Client: The site centres on a phenylalanine, the first of an adjacent pair on a helix of the ribonuclease VapC from Nitrospirillum amazonense.

The target sequence is: MLTARRLYVDANIIIYFFKAGGVLQQKAIEAFSYAQANRIPLITSELTVAECLFGPHKAGNQALVEGYRQLFHELGIFQLVPIKLQTIEAAARLGAHHQIKLMDALHVATAIEAGCDSLLTNDLKIRAGVDVQIIQFSGL

The starting nanobody, numbered sequentially along its chain, is: QVQLQESGGGLVQPGGSLRLSCAASGDISSIFLMGWYRQSPGKQRELVATINFAGITDHVYSVKGRFTISRENAKNAWYLQMNSLKPEDTGVYYCHALDKGMRESWGQGTQVTVSS

Folding the sequences together gives this model.
Amino acid sequence: MLTARRLYVDANIIIYFFKAGGVLQQKAIEAFSYAQANRIPLITSELTVAECLFGPHKAGNQALVEGYRQLFHELGIFQLVPIKLQTIEAAARLGAHHQIKLMDALHVATAIEAGCDSLLTNDLKIRAGVDVQIIQFSGL
Amino acid sequence: QVQLQESGGGLVQPGGSLRLSCAASGDISSIFLMGWYRQSPGKQRELVATINFAGITDHVYSVKGRFTISRENAKNAWYLQMNSLKPEDTGVYYCHALDKGMRESWGQGTQVTVSS
């Protein structure tokens, strides 16, 4: 059960939802359907768009590229938050303080900027102190 | 809003084949993910296969290579071709649709029985 008011979703969970199949896809569908039923906004960032598109572009998979573009630009399932310079600077401070990878810190800083109380991830190493609750996808 | 009706279930011997069909009607323009689930006796309903609006398919490991999901947009229909059926595939099969608002629609289910 998700106990979130505003939920930031990282790229891996969106990838599971879109194409992973099996248990991972089923769990992602259940999580997002629960959020909708309980009026929990699903938030992500422009950074997440890049993460979802990178693999398909490397593979030359234009159908998947167009699918992700429609998911983010046309379907309205996720609210996209832009990445501002002040958020990037906050990420550098946060990442150094919590001893986490800069990319993870960017996601956490963006979640904080967007007013998210929770961040849904499959990354066991991500940490945010008390500013954002980390919800592990594997524990759902 | 969206109504789903399955067909094509039945009794078949191990190694046999069945083709399940799901016909969609109602407010179908917002559907972006289609799937098939199954529920074996005494177990939870589990995802079997999906096809999204971009035509990308996925199948659970236990059916990969044996089952194939497909869609026919002109008929607003999805199919599950089930080959090399095993007794473990026995259960009620449900078609499933997910719309842009993350609202789920389910069919009533069709029985598939694989038995000698």
């Amino acid at each position: 059960m998700l106990t979130a008011r505003r939920l930031y979703v990282d790229a891996n969970i969106i990838i599971y939802f879109f194409k992973a199949g099996g248990v991972l896809q089923q769990k992602a569908i259940e999580a997002f359907s629960y959020a909708q039923a309980n009026r929990i906004p699903l938030i992500t960032s422009e950074l997440t768009v890049a993460e979802c598109l990178f693999g398909p572009h490397k593979a030359g998979n234009q159908a998947l590229v167009e699918g992700y573009r429609q998911l983010f630009h046309e379907l309205g399932i996720f609210q996209l938050v832009p990445i501002k310079l002040q958020t990037i600077e906050a990420a550098a401070r946060l990442g150094a303080h919590h001893q986490i990878k800069l990319m993870d810190a960017l996601h956490v800083a963006t979640a904080i900027e967007a007013g998210c109380d929770s961040l849904l991830t499959n990354d066991l190493k991500i940490r945010a102190g008390v500013d954002v609750q980390i919800i592990q996808f594997s524990g759902l | 809003q969206v109504q789903l009706q399955e067909s094509g279930g039945g009794l078949v011997q191990p190694g046999g084949s069945l083709r399940l069909s799901c016909a969609a009607s109602g407010d179908i323009s917002s559907i972006f993910l289609m799937g098939w689930y199954r529920q074996s006796p005494g177990k939870q309903r589990e995802l079997v296969a999906t096809i999204n609006f971009a035509g990308i398919t996925d199948h659970v490991y236990s059916v990969k290579g044996r089952f194939t999901i497909s869609r026919e947009n002109a008929k607003n229909a999805w199919y599950l071709q089930m080959n090399s059926l095993k007794p473990e595939d026995t259960g009620v099969y449900y078609c499933h649709a997910l719309d842009k608002g993350m609202r789920e629609s389910w069919g009533q289910g069709t029985q598939v029985t694989v038995s000698s």

Consultant: That residue is the target's Phe17, beside Phe18. Every structure and binding outcome we discuss is a computed prediction, and none comes from an assay.

Client: In the binder's CDR2, Thr50 hydrogen-bonds to target Gln25, and Phe53 rests against Phe18, Gly67, Gln70 and Leu75. Do serine in place of Thr50 and asparagine in place of Phe53 leave affinity intact?

Consultant: Yes, predicted affinity is intact. Ser50 keeps the hydrogen bond while Asn53 only grazes Gln70, so the ring seems dispensable. The start remains the working design, which changes only when a mutant improves on it.

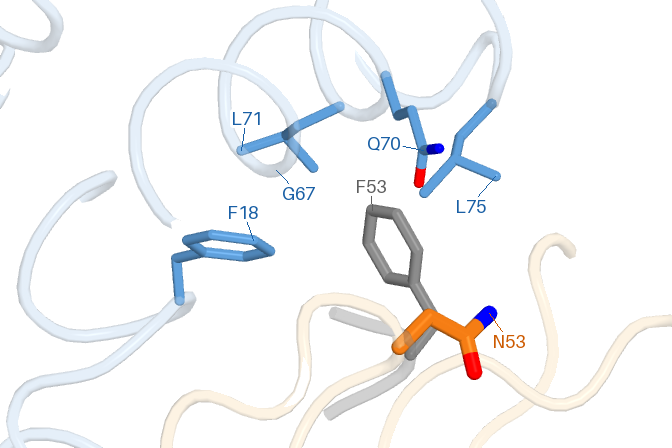
Asparagine in place of Phe53, old side chain gray and new orange, with target residues including Phe18 and Gln70 in blue. Here and below, any dashes link polar atoms that lie close in one sampled model; the description keeps to bonds found in a majority of the models.

Client: Binder Phe32 touches target Phe17, Leu75 and Ile77, and binder Leu98 touches Phe17 and Ile29. With aspartate in place of Phe32 and phenylalanine in place of Leu98, is binding tightened or loosened?

Consultant: Greatly loosened, by the look of the prediction, and no reliable pose emerges. Burying a charge or crowding this hydrophobic patch could each be responsible.

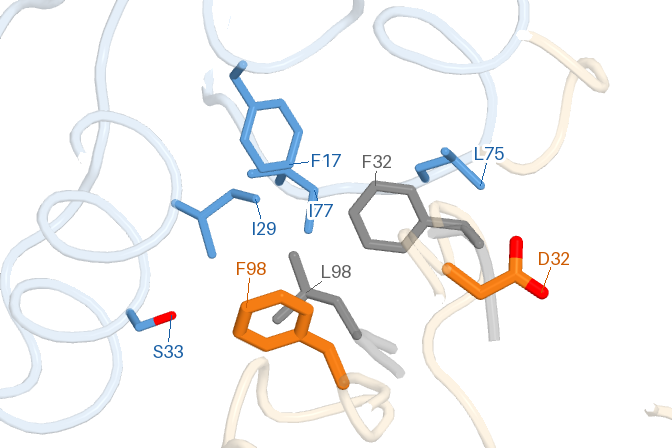
Aspartate in place of Phe32 and phenylalanine in place of Leu98, with target Phe17, Ile29 and Leu75.

Client: Binder Asn52 contacts target Phe18 and hydrogen-bonds to its backbone, while Gly101 grazes target Gln36. Are threonine in place of Asn52 and serine in place of Gly101 neutral for binding?

Consultant: Yes, neutral as modelled. Thr52 stays against Phe18 without the hydrogen bond, suggesting that bond matters little.

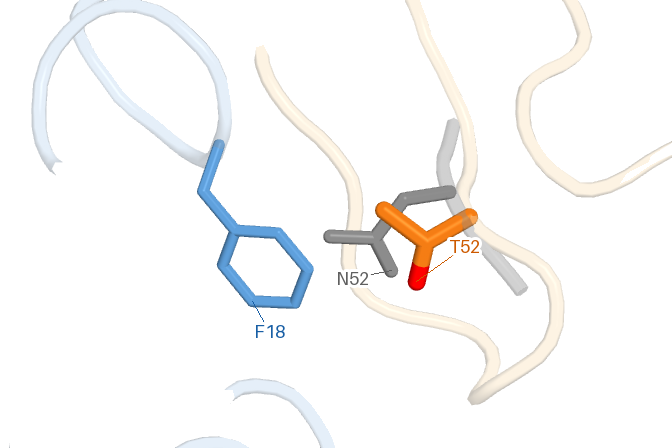
Threonine in place of Asn52, with target Phe18.

Client: Binder Leu33 touches target Ile29, and Ile56 touches target Leu64. Do alanine in place of Leu33 and tryptophan in place of Ile56 preserve affinity?

Consultant: No, predicted affinity drops. Trp56 adds contact with target Lys19, but Ala33 loses its partner, and framework Arg45 and Leu47 lose their backbone hydrogen bonds to target Gln26. The pair may shift how the binder sits.

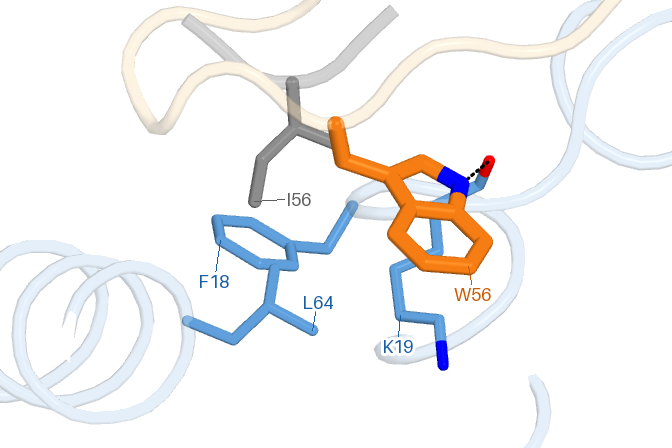
Tryptophan in place of Ile56, with target Phe18, Lys19 and Leu64.

Client: Binder Ile28 has no lasting contact, and Gly101 skims target Gln36. With threonine in place of Ile28 and serine in place of Gly101, does binding tighten or loosen?

Consultant: Seemingly neither, in the prediction. Neither gains a contact, which fits their peripheral positions.

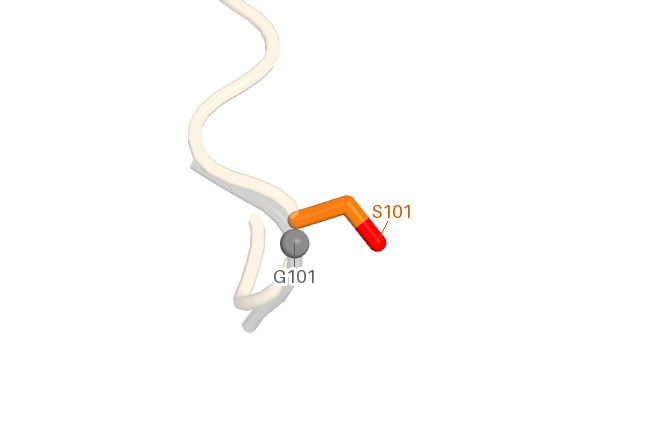
Serine in place of Gly101, with no target residue near enough to draw.

Client: Binder Phe53 and Lys100 both lean on target Leu75. Are lysine in place of Phe53 and tryptophan in place of Lys100 neutral?

Consultant: No, they're predicted to be highly detrimental. Without a dependable pose, contacts can't tell us which is responsible.

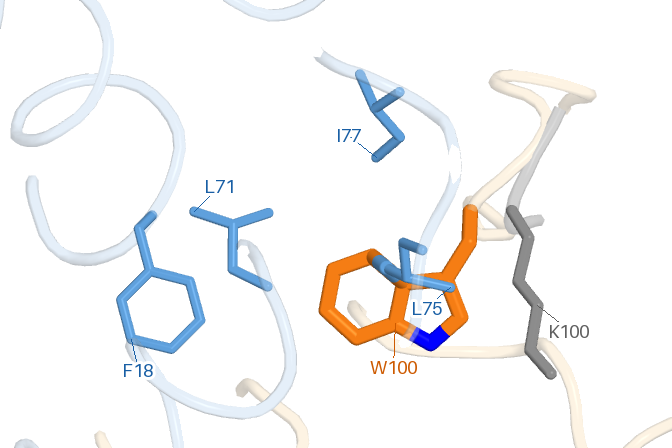
Tryptophan in place of Lys100, with target Leu71, Leu75 and Ile77.

Client: Binder Leu33 meets target Ile29, and Phe53 spans target Phe18, Gly67, Gln70 and Leu75. Do methionine in place of Leu33 and lysine in place of Phe53 leave affinity intact?

Consultant: No, predicted affinity actually increases, and this becomes the working design. Met33 reaches target Phe17, perhaps because a flexible chain fits the ring well, while Lys53 brushes Gln70. Either could deserve the credit, but Trp100 now looks the likelier culprit in the previous mutant.

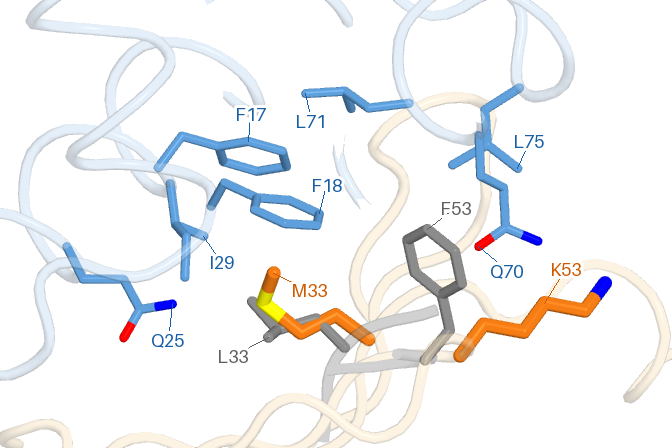
Methionine in place of Leu33 and lysine in place of Phe53, with target Phe17, Ile29 and Gln70.

Client: Binder Asp58 lies against target Lys19 and Gly21, and Gly101 still skims Gln36. With asparagine in place of Asp58 and arginine in place of Gly101, is binding tightened or loosened?

Consultant: Tightened, by the look of the model, and both carry forward. Asn58 hydrogen-bonds to the backbone of target Phe18, plausibly because an amide can donate where aspartate cannot. Arg101 makes only glancing contacts, while binder Lys100 gains a salt bridge to target Glu74.

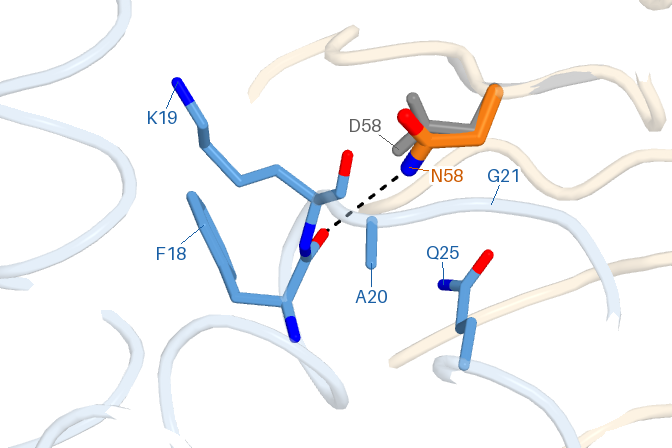
Asparagine in place of Asp58, with target Phe18, Lys19 and Gly21.

Client: Binder Asn52 touches target Phe18, and Met102 nestles among the target's Phe17, Ile29, Phe32, Leu75 and Ile77. Are glycine in place of Asn52 and leucine in place of Met102 neutral?

Consultant: Yes, computed binding is about the same. Gly52 loses contact, but Leu102 occupies much the same pocket, so another hydrophobic chain apparently serves.

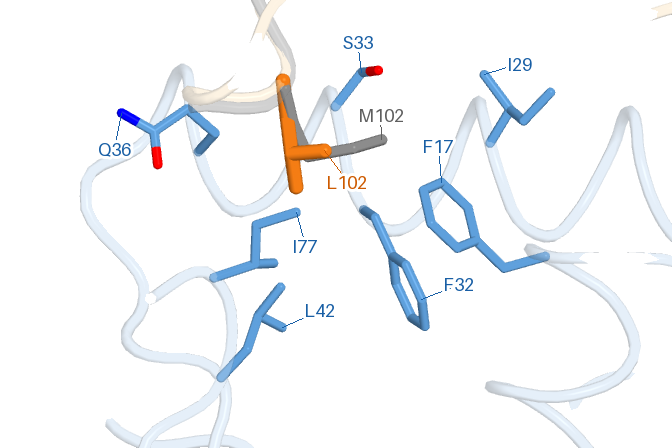
Leucine in place of Met102, with the target's Phe17, Phe32 and Ile77.

Client: Binder Asn58 bonds to target Phe18's backbone, and Arg101 grazes target Gln36 and Ile77. Do aspartate in place of Asn58 and serine in place of Arg101 preserve affinity?

Consultant: No, predicted affinity drops. Asp58 bonds to the backbone of target Ala20 and Gly21 instead, and binder Lys100 loses its salt bridge. Either change might explain it.

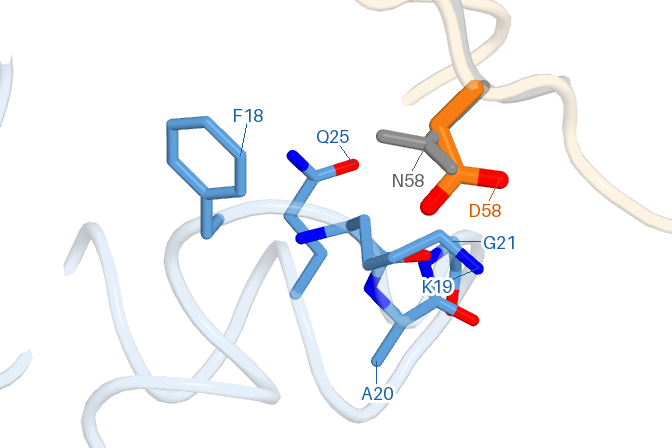
Aspartate in place of Asn58, with target Phe18, Ala20 and Gly21.

Client: Binder Phe32 sits against target Phe17, Leu71 and Leu75, and Lys53 now pairs with target Glu74. With threonine in place of Phe32 and arginine in place of Lys53, does binding tighten or loosen?

Consultant: It loosens sharply in the prediction. Both new residues touch only Leu75, and both salt bridges to Glu74 vanish. Since position 53 has accepted other changes, I suspect the missing ring.

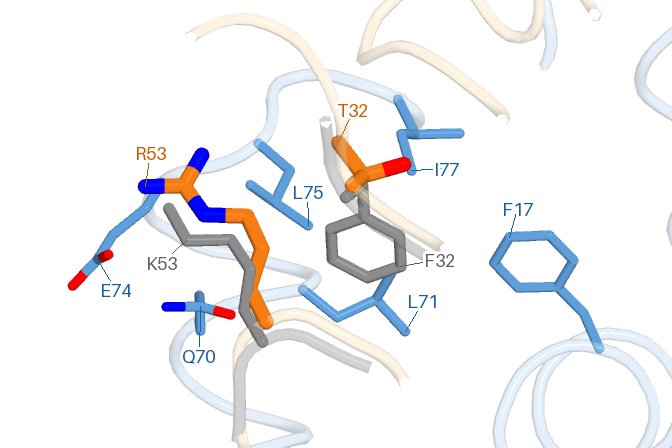
Threonine in place of Phe32 and arginine in place of Lys53, with target Phe17, Glu74 and Leu75.

Client: Binder Lys53 pairs with target Glu74, while Ala54 skims target Gly67 and Gln70. Are asparagine in place of Lys53 and valine in place of Ala54 neutral?

Consultant: Yes, neutral as predicted. Asn53 hydrogen-bonds to Gln70 and Val54 settles on Gly67, possibly offsetting the lost salt bridges and binder Asn58's lost hydrogen bond.

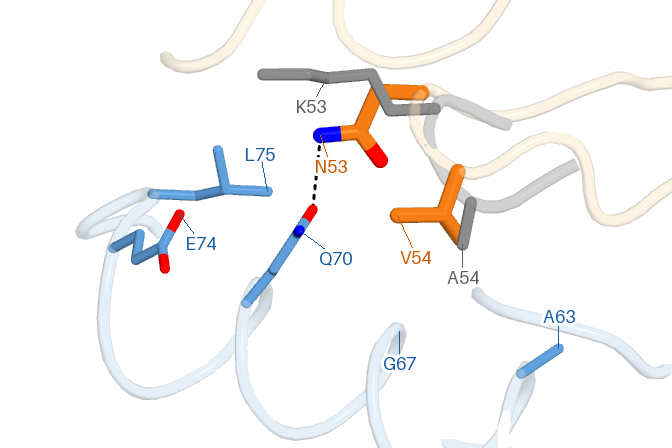
Asparagine in place of Lys53 and valine in place of Ala54, with target Gly67, Gln70 and Glu74.

Client: Binder Ile56 contacts target Phe18, Ala63 and Leu64, and Leu98 contacts target Ile29. Do serine in place of Ile56 and glutamate in place of Leu98 leave affinity intact?

Consultant: No, predicted affinity drops steeply, leaving no trustworthy pose. Both substitutions put polar groups against greasy surfaces, which probably hurts, though their shares are unknown.

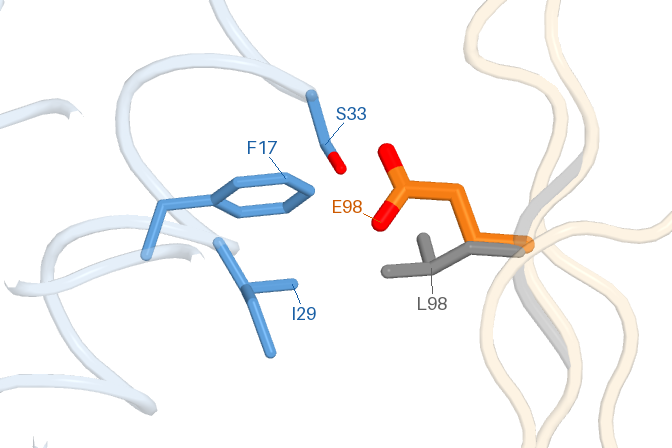
Glutamate in place of Leu98, overlaid on the working design's pose, with target Phe17, Ile29 and Ser33.

Client: Binder Asn52 touches target Phe18, and Ala54 brushes target Gly67 and Gln70. With leucine in place of Asn52 and valine in place of Ala54, is binding tightened or loosened?

Consultant: Seemingly neither, as modelled. Leu52 keeps Phe18 and Val54 meets target Glu66 and Gly67. The added packing may balance losing both salt bridges to Glu74.

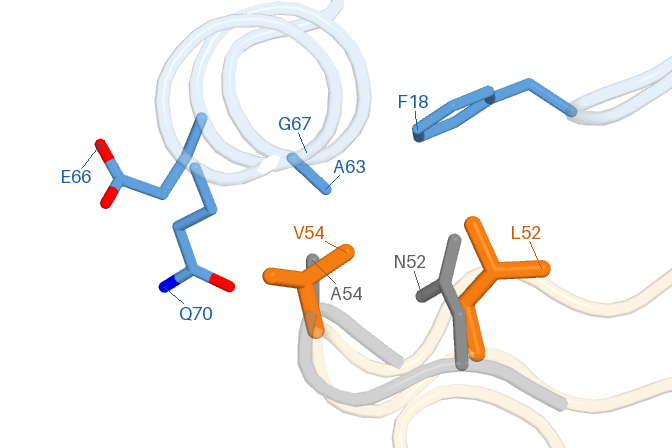
Leucine in place of Asn52 and valine in place of Ala54, with target Phe18, Glu66 and Gly67.

Client: Binder Asn52 still touches target Phe18, and Asp99 grazes target Leu75. Are threonine in place of Asn52 and glutamate in place of Asp99 neutral?

Consultant: No, they're predicted to be beneficial, and both join the working design. Their own contacts are unchanged and don't explain it. Binder Phe32 adds target Phe18 and Gln70 while some other contacts lapse, so the effect may be indirect.

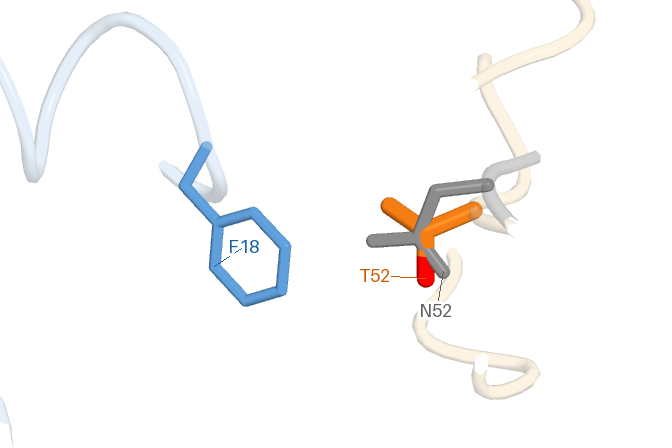
Threonine in place of Asn52, with target Phe18.

Client: Binder Asn58 hydrogen-bonds to target Phe18's backbone, and Glu104 to target Ser33. Do aspartate in place of Asn58 and glutamine in place of Glu104 preserve affinity?

Consultant: No, computed affinity drops. Gln104 keeps its bond, whereas Asp58 again trades Phe18 for Ala20 and Gly21. That repetition points toward the aspartate, though it never appears as a lone substitution.

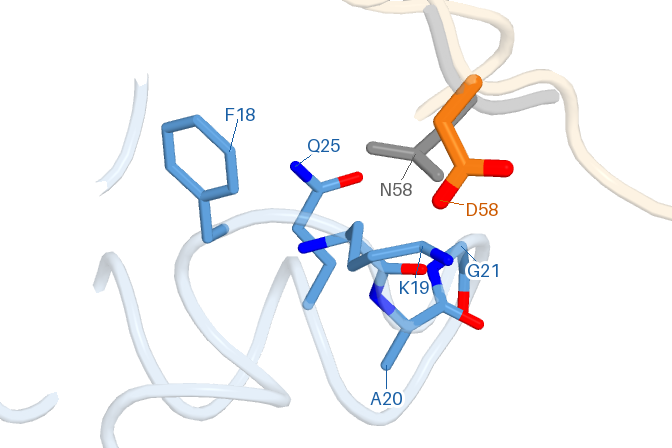
Aspartate in place of Asn58, with target Phe18, Ala20 and Gly21.

Client: Binder Lys53 engages target Gln70 and Glu74, and Ile56 covers target Phe18, Ala63 and Leu64. With asparagine in place of Lys53 and valine in place of Ile56, does binding tighten or loosen?

Consultant: Neither, the prediction suggests. Val56 keeps all three partners, while Asn53 merely grazes Gln70, so the salt bridge looks optional.

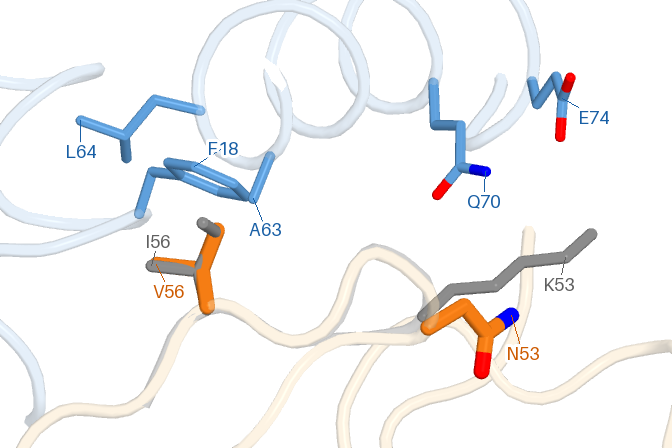
Asparagine in place of Lys53 and valine in place of Ile56, with target Phe18, Leu64 and Glu74.

Client: Binder Arg101 now hydrogen-bonds to the backbone of target Leu75 and Gly76, and Met102 fills the pocket by target Phe17. Are glutamine in place of Arg101 and aspartate in place of Met102 neutral?

Consultant: No, they're predicted to be severely detrimental, with no credible pose. Burying a carboxylate in that pocket is the likely cost, though losing arginine may contribute.

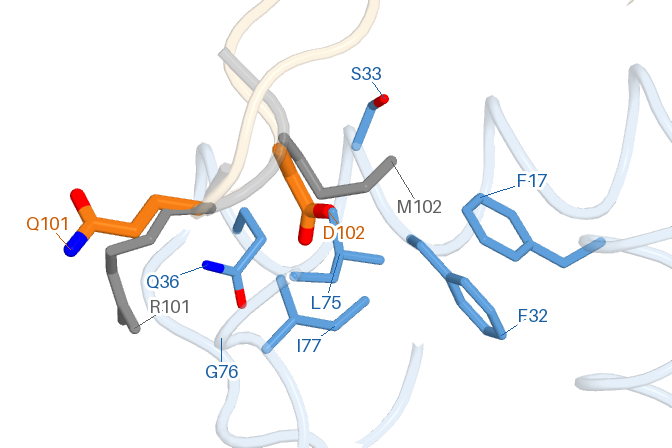
Glutamine in place of Arg101 and aspartate in place of Met102, overlaid on the working design's pose, with target Phe17, Leu75 and Gly76.

Client: Which design comes out best?

Consultant: The one carrying Met33, Thr52, Lys53, Asn58, Glu99 and Arg101. It is predicted to bind far better than the start, with a confidently modelled interface.

Its sequence is: QVQLQESGGGLVQPGGSLRLSCAASGDISSIFMMGWYRQSPGKQRELVATITKAGITNHVYSVKGRFTISRENAKNAWYLQMNSLKPEDTGVYYCHALEKRMRESWGQGTQVTVSS

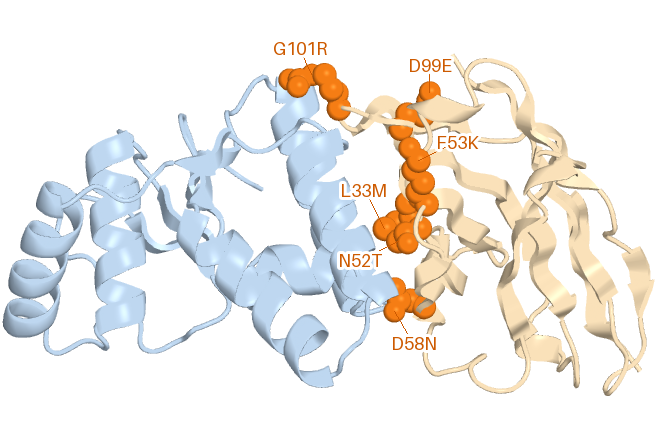
The whole final complex, target pale blue and binder pale orange, with side chains that differ from the start as orange spheres.

Client: What does this target want from a binder?

Consultant: The predictions favor hydrophobic cover around its Phe17 and Phe18. On the binder, that means phenylalanine at 32, leucine at 98, methionine or leucine at 102, and isoleucine or valine at 56. Around that core they favor asparagine over aspartate at 58, facing the target's backbone, along with arginine at 101. The best design also keeps binder Tyr37, Arg45 and Leu47 against target Gln26, and a hydroxyl at 50 for target Gln25. Binder positions 52 and 53 accept varied side chains.

The predictions argue against charged or small polar residues at 32, 56, 98 and 102, and against bulky aromatics at 56, 98 or 100. Because the substitutions come in pairs, each of these preferences remains an inference.